# Designing a minibinder against a Rhodobacterales OmpA/MotB protein

A phenylalanine projects from a helix of the target, an OmpA/MotB domain-containing protein from Rhodobacterales, into a site that mixes nonpolar and acidic side chains. The starting design, a 78-residue minibinder, meets this site with its second and third helices. All structures and binding outcomes here are computed, not measured.

Target sequence: MFRAACLFLCLSAAGAHALDLPGTASETARRRVPFTAQSFPTGPFEGDETARLTLEGDVLHVAYRLPATALTSLQMLSLLRAQLAEEGFDIRFTCADRDCGGFDFRYLLDLLPEPGMHVDLGDFRYLLAVHDEGRAVAVLTSRAPQTGYIQITTVTPAETPEIALRPVDGGQGTGAGASAPTDIAAALAARGRVALDDLSFETGAAALGPGPFSSLVRLAGWLADHPTAHVVLVGHTDTVGSLSGNTALSRQRAEAVRARLVTVHGVDPAQIEAQGVGFLAPRASNATEEGRERNRRVEAVLSSPP

Starting binder sequence: DEEDEAEAQAVIDEYEAKAQAVIDRYLNGELTDKEEVRGLLQDLMYEGQELLKIYSQKYVDRMYAKLRAHVAEAKARA

Predicted structure:
Amino acid sequence: MFRAACLFLCLSAAGAHALDLPGTASETARRRVPFTAQSFPTGPFEGDETARLTLEGDVLHVAYRLPATALTSLQMLSLLRAQLAEEGFDIRFTCADRDCGGFDFRYLLDLLPEPGMHVDLGDFRYLLAVHDEGRAVAVLTSRAPQTGYIQITTVTPAETPEIALRPVDGGQGTGAGASAPTDIAAALAARGRVALDDLSFETGAAALGPGPFSSLVRLAGWLADHPTAHVVLVGHTDTVGSLSGNTALSRQRAEAVRARLVTVHGVDPAQIEAQGVGFLAPRASNATEEGRERNRRVEAVLSSPP
Amino acid sequence: DEEDEAEAQAVIDEYEAKAQAVIDRYLNGELTDKEEVRGLLQDLMYEGQELLKIYSQKYVDRMYAKLRAHVAEAKARA
């Protein structure tokens, strides 16, 4: 189904950095850093107290040169600012050279080096624009005699990379999942169960979304580390619909999760089963939509010790 | 160009010395207003940049790095 829709995607809908540049602009440099954090000043330089916005995603820096141009740094910025506004970006901050808090502001910025990008400390303009989907565009414009320079830095939401985890053999503990909100291994050890809260299902559907899902990566790694352990995936629903229908739906959802673990993450089919209990074990009140959403889940339940 | 390097380095050395002199006046109590010191250092950096930009941006960057090192050293002593 998505195949046919993708063939007719509007060309203008895909690229977050597809801004139109003045006529003779040519790209001079680029650097892409997938799935990283990028920080942007949101106010003038104030030393350690300089206001910043940090976003995670795919970061792309592109520098352009405009040879033989009379456009000022303001004029170059204004053309890009107008396009960003039309695309639904909100201007978070903008400033010019000295008004950015002095020369130190320039050195806060993550700019591509000479000769690809050039900044005259006495003649540059900065703009940060943000979109409510976690996208951001920062623009820096500057000049040398006869030549304009533009850098555009874009952050777009990124898919978490699929990571095949494997046990580390040795005495040094691994920090796998140390910074994660849910520690699968700790929850299984302490409570014998853990909710896989990052999974997605369409309403009324058994199909598991495309992923990636960090809970499944971690669960698969834990099962590989404990080959005698056995886990039952238990599907849960809210109270919309009959118990028998919800028992079937929840089982089908658990089966989809099991299939993903086996076929994509390499889990031994003998270590994992799927069951559904419908709405019989709520973790929150079904009287509110927030509670119903919390009840729509799959849990991993340890059924034999590691 | 060796000649450009020598000329640019002489500008950097001059402005580094001027910046250190401003810092020394702050450290010895002759200047007490941090915003005045910041303004004086900013003026020196803009003056030096205007002289250095006819050579190469690398010399502006070098002067900036040296100035920030002097400021950082002064902060550690204060």

Each trial makes swaps in the incumbent, the best binder so far, and is judged against it.

Trial 1. With L67S, the binder's predicted hold on the target loosens sharply. L67, on helix 3, rests against target F103, whereas the serine variant cannot be placed reliably. Serine is probably too small and polar to cover the ring.

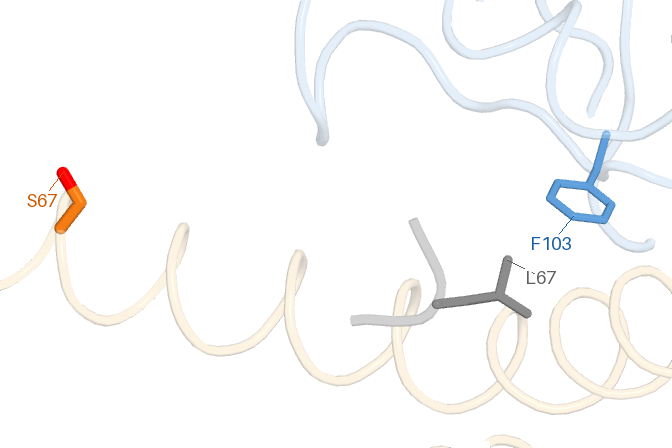
L67S beside target F103, laid onto the earlier design's pose, with the old side chain gray, the new one orange and target residues blue. Each close-up shows one of several predicted models, with close polar atoms joined by dashes; some don't hold up in repeat predictions, and the text doesn't count them.

Trial 2. For L41H with Y64R, the computed verdict is a severely impaired binder. L41, on helix 2, only grazes target F103, but Y64, on helix 3, lies against target F103, D104 and Y107 and hydrogen bonds to D104. No dependable complex emerges. Losing the tyrosine seems the likelier cause, though neither swap is tested alone.

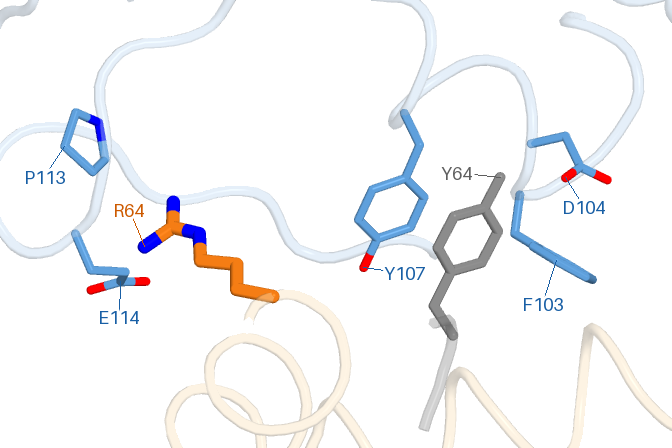
Y64R, laid onto the earlier pose, near target F103, D104 and Y107.

Trial 3. Following A21E and G48A, the complex shows improved predicted binding. Neither position, on helices 1 and 2 respectively, touches the target steadily before or after. Elsewhere, the backbone of binder Q57 gains a hydrogen bond to target E114, and binder D61 settles against target Y107. The effect appears indirect and cannot be assigned to either swap. Both enter the incumbent.

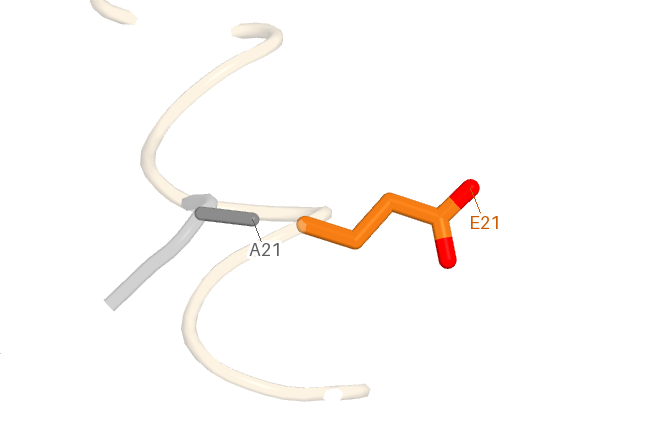
A21E, with no target residue close enough to draw.

Trial 4. The Q49L and V60Y variant is expected to bind far less avidly than the incumbent. Q49, on helix 2, hydrogen bonds to target D120 and the backbone of target L121, and both it and helix 3's V60 contact L121. The variant has no clear binding position. Leucine cannot make those bonds, and tyrosine may crowd a space that fits valine.

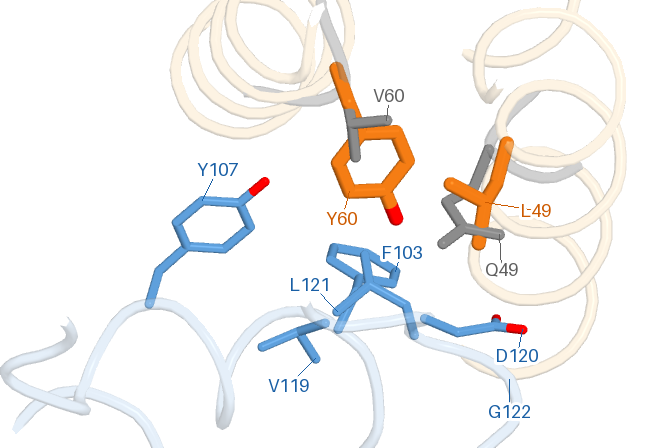
Q49L and V60Y among target F103, Y107, D120 and L121.

Trial 5. The L67G and R68N variant is a much weaker predicted binder than the incumbent. Helix 3 gives up the leucine against target F103 and the arginine that forms a salt bridge with target D104, and its placement becomes uncertain. Either loss could matter, and glycine may also destabilize the helix.

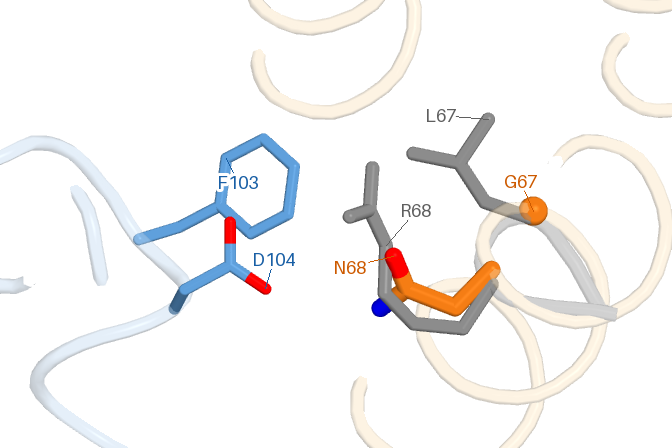
L67G and R68N, laid onto the earlier pose, beside target F103 and D104.

Trial 6. For E50D with Q57R, computed affinity falls steeply. E50, on helix 2, sits near the like charge of target D120, and aspartate keeps that charge. Q57, at the start of helix 3, contacts target E114 and hydrogen bonds to the backbone of target V119. The variant finds no convincing fit, perhaps because arginine is too long for this loop, though E50D may contribute.

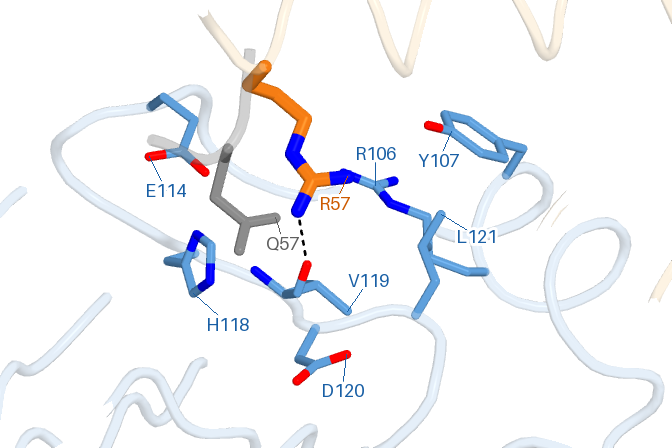
Q57R near target E114, H118, V119 and D120.

Trial 7. With A48G and L67Y, the binder's modelled hold tightens. Position 48 returns to glycine, still without a steady contact. Y67 keeps the leucine's packing against target F103 and adds a hydrogen bond to target D104. A ring tipped with a hydroxyl plausibly suits these aromatic and acidic neighbours, although the swaps are not separated. Both carry forward.

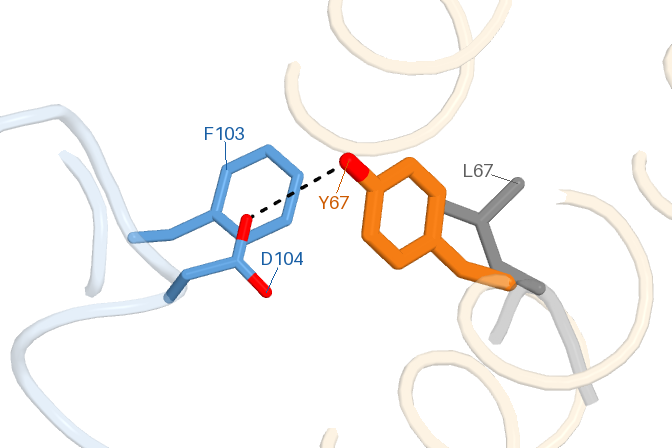
L67Y beside target F103 and D104.

Trial 8. For Q49N, the predicted verdict is an improved binder. N49 retains the hydrogen bond to target D120 and the contact with target L121, but drops the bond to L121's backbone. Binder K53 now packs against D120 as well as forming a salt bridge with it. The shorter amide may let this cluster fit more closely. N49 joins the incumbent.

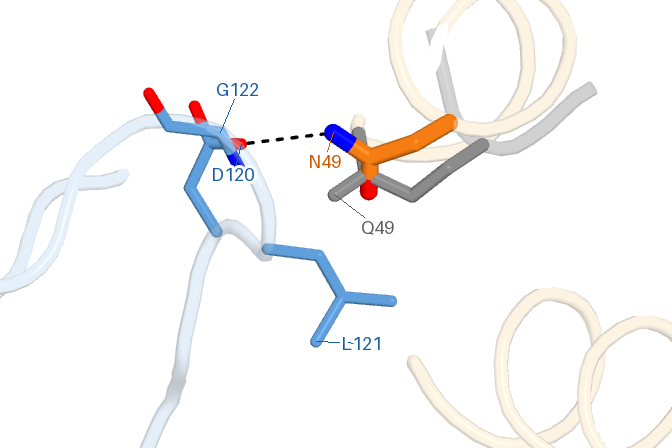
Q49N beside target D120, L121 and G122.

Trial 9. Following Q57N and R68G, the complex shows greatly impaired predicted binding. N57 still hydrogen bonds to target E114 and the V119 backbone, but lacks the glutamine's contact with target H118. G68 loses the salt bridge to target D104. The binder shifts, and its loop residue S56 loses a hydrogen bond to E114. The missing salt bridge is a plausible cause, but is not isolated.

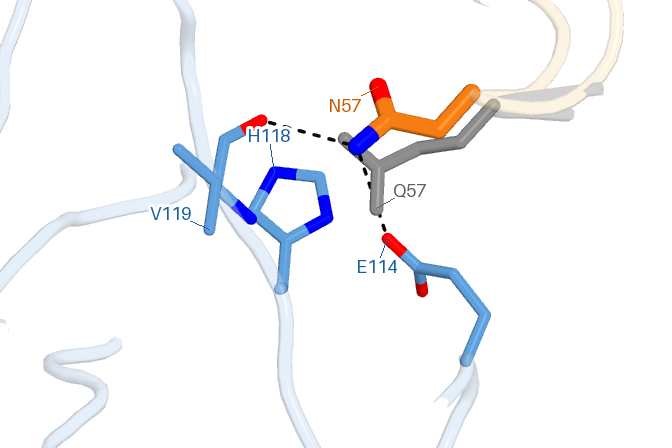
Q57N near target E114, H118 and V119, with the old binder laid onto the new pose.

Trial 10. The D61I and Y67M variant is predicted to bind much less avidly than the incumbent. On helix 3, I61 merely brushes target Y107, to which D61 hydrogen bonds, while M67 keeps none of the tyrosine's contacts with target F103 and D104. The binder moves, and its Y46, S56 and Q57 lose hydrogen bonds. A new salt bridge from binder D43 to target R98 apparently cannot compensate.

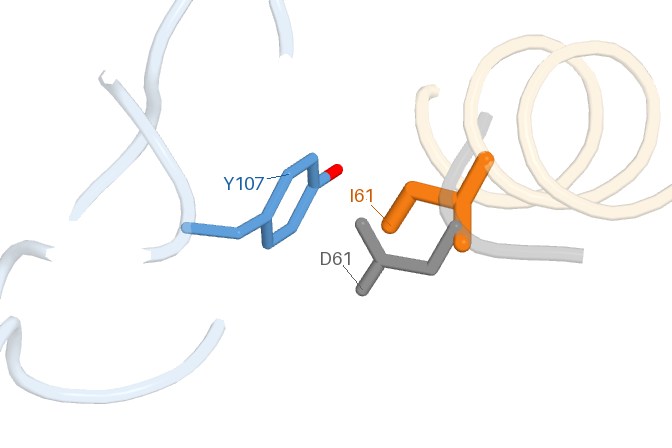
D61I beside target Y107.

Trial 11. The Q42I and K53Y variant is modelled as a far weaker binder than the incumbent. On helix 2, Q42 leans on target F103 and K53 pairs with target D120. The variant has no trustworthy placement. Tyrosine cannot supply lysine's positive charge, and branched isoleucine may fit the helix poorly, so either swap could be responsible.

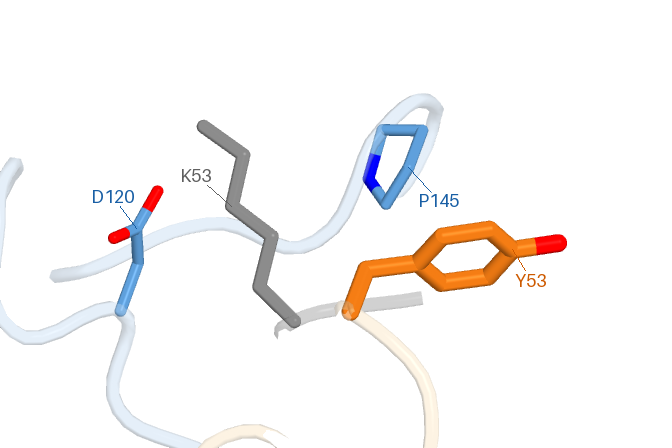
K53Y, laid onto the earlier pose, near target D120 and P145.

Trial 12. For D61F with Y64F, predicted affinity falls sharply. F61 loses the hydrogen bond to target Y107 and only skims it and target E114. F64 still packs against target F103 and Y107 but lets go of D104. The binder shifts, gaining contacts with target R98, G102 and Y107 while its Y46, S56 and Q57 lose hydrogen bonds. This suggests that rings alone cannot replace the polar groups at this pair of positions.

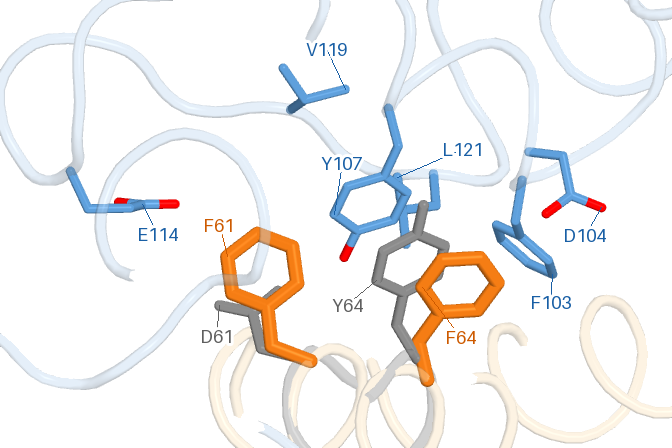
D61F and Y64F near target F103, D104, Y107 and E114, with the old binder laid onto the new pose.

Trial 13. With D61G and Y64M, the computed hold loosens greatly. The side chains that hydrogen bond to target Y107 and D104 are replaced again, this time with no ring left against target F103, and the bound arrangement is unresolved. Lost bonds, poorer packing and a more flexible helix may all contribute.

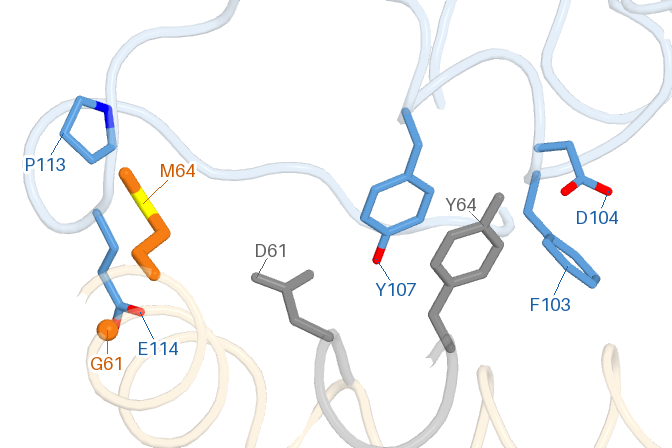
D61G and Y64M, laid onto the earlier pose, near target F103, D104 and Y107.

Trial 14. For L27R, the computed verdict is a roughly equivalent binder. Neither leucine nor arginine at this helix 1 position makes lasting contact with the target, which probably explains the tolerance. The incumbent keeps L27.

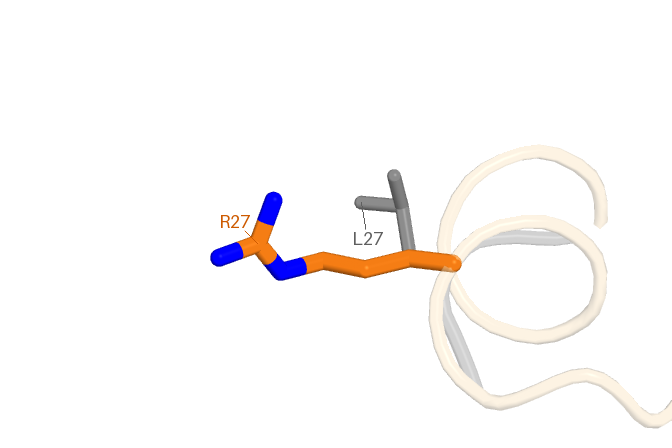
L27R, with no target residue near enough to show.

Trial 15. Following Y46R, the complex shows severely impaired binding in the prediction. Y46, on helix 2, lies against target R98 and F103 and hydrogen bonds to the F103 backbone. The variant cannot be positioned with confidence. Arginine probably both forfeits the aromatic packing and brings a repelling charge toward R98.

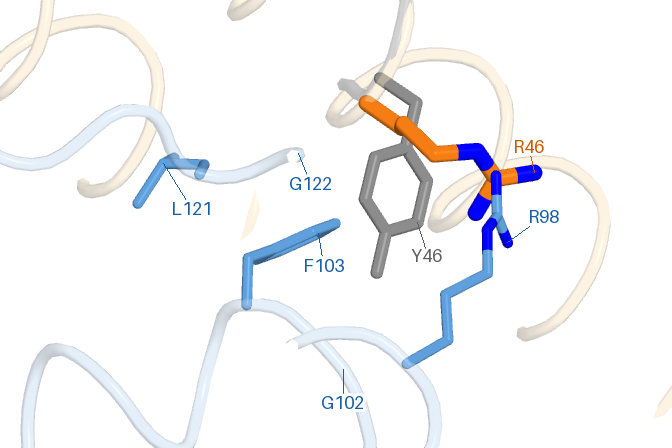
Y46R, laid onto the earlier pose, near target R98, F103 and L121.

Trial 16. The Q42R and V60I variant is expected to bind far less avidly than the incumbent. R42 loses the glutamine's contact with target F103, and I60 meets target Y107 where valine meets target L121. The binder adopts a different pose altogether. Added bulk at either position may displace it, but the contacts do not show which.

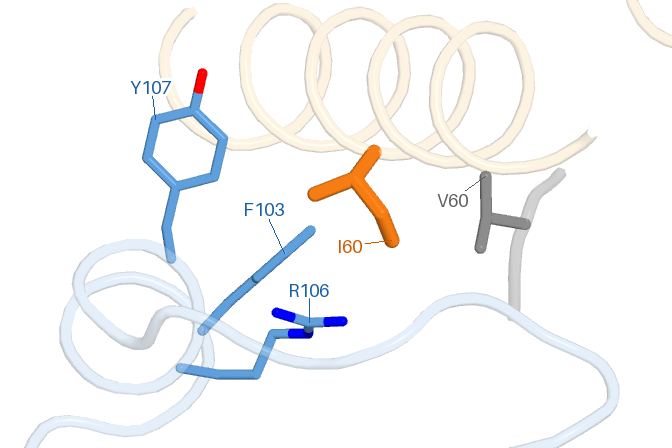
V60I near target F103, R106 and Y107, with the old binder laid onto the new pose.

Trial 17. The M45Q and D61L variant is a much weaker predicted binder than the incumbent. M45, on helix 2, packs against target F103, and D61 hydrogen bonds to target Y107. No reliable complex results. Each swap plausibly mismatches its partner, putting a polar amide against a nonpolar ring and a hydrocarbon where a hydrogen bond is needed.

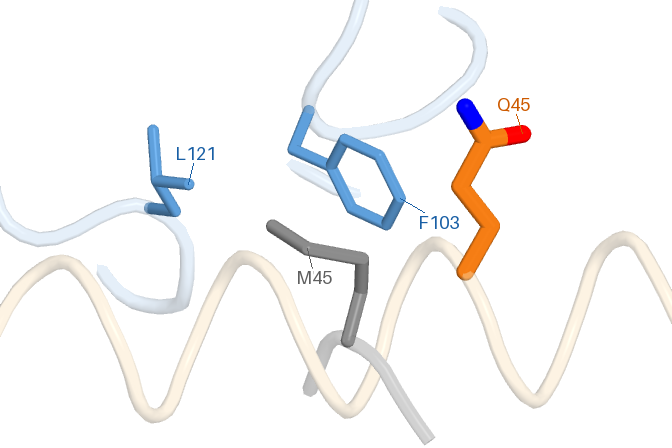
M45Q, laid onto the earlier pose, beside target F103 and L121.

The best design overall comes from trial 8. It differs from the start by A21E, Q49N and L67Y, has a confidently modelled interface, and is predicted to bind far better.

Final binder sequence: DEEDEAEAQAVIDEYEAKAQEVIDRYLNGELTDKEEVRGLLQDLMYEGNELLKIYSQKYVDRMYAKYRAHVAEAKARA

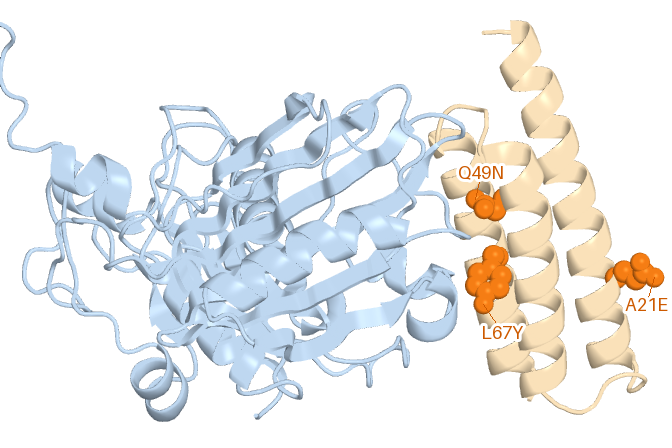
The whole final complex, with the target pale blue, the binder pale orange and the side chains that differ from the start as orange spheres.

The predictions favor surrounding target F103 with binder Q42, M45 and tyrosines at 46, 64 and 67. Tyrosine appears to suit this site because it packs and hydrogen bonds at once, reaching the F103 backbone from position 46 and target D104 from 64 and 67. Around that core, they favor positive binder side chains facing target acids (R38 and R68 at D104, K53 at D120) and a short amide at 49. Binder D61 bonds to target Y107, binder S56 and Q57 engage the target's E114 loop, and the compact binder V60 meets target L121.

The clearest things to avoid, each shown by a lone swap, are arginine at 46 and serine at 67. Paired swaps also argue, less directly, against removing the polar groups at 49, 61 and 64, dropping the charges at 53 and 68, or enlarging 60.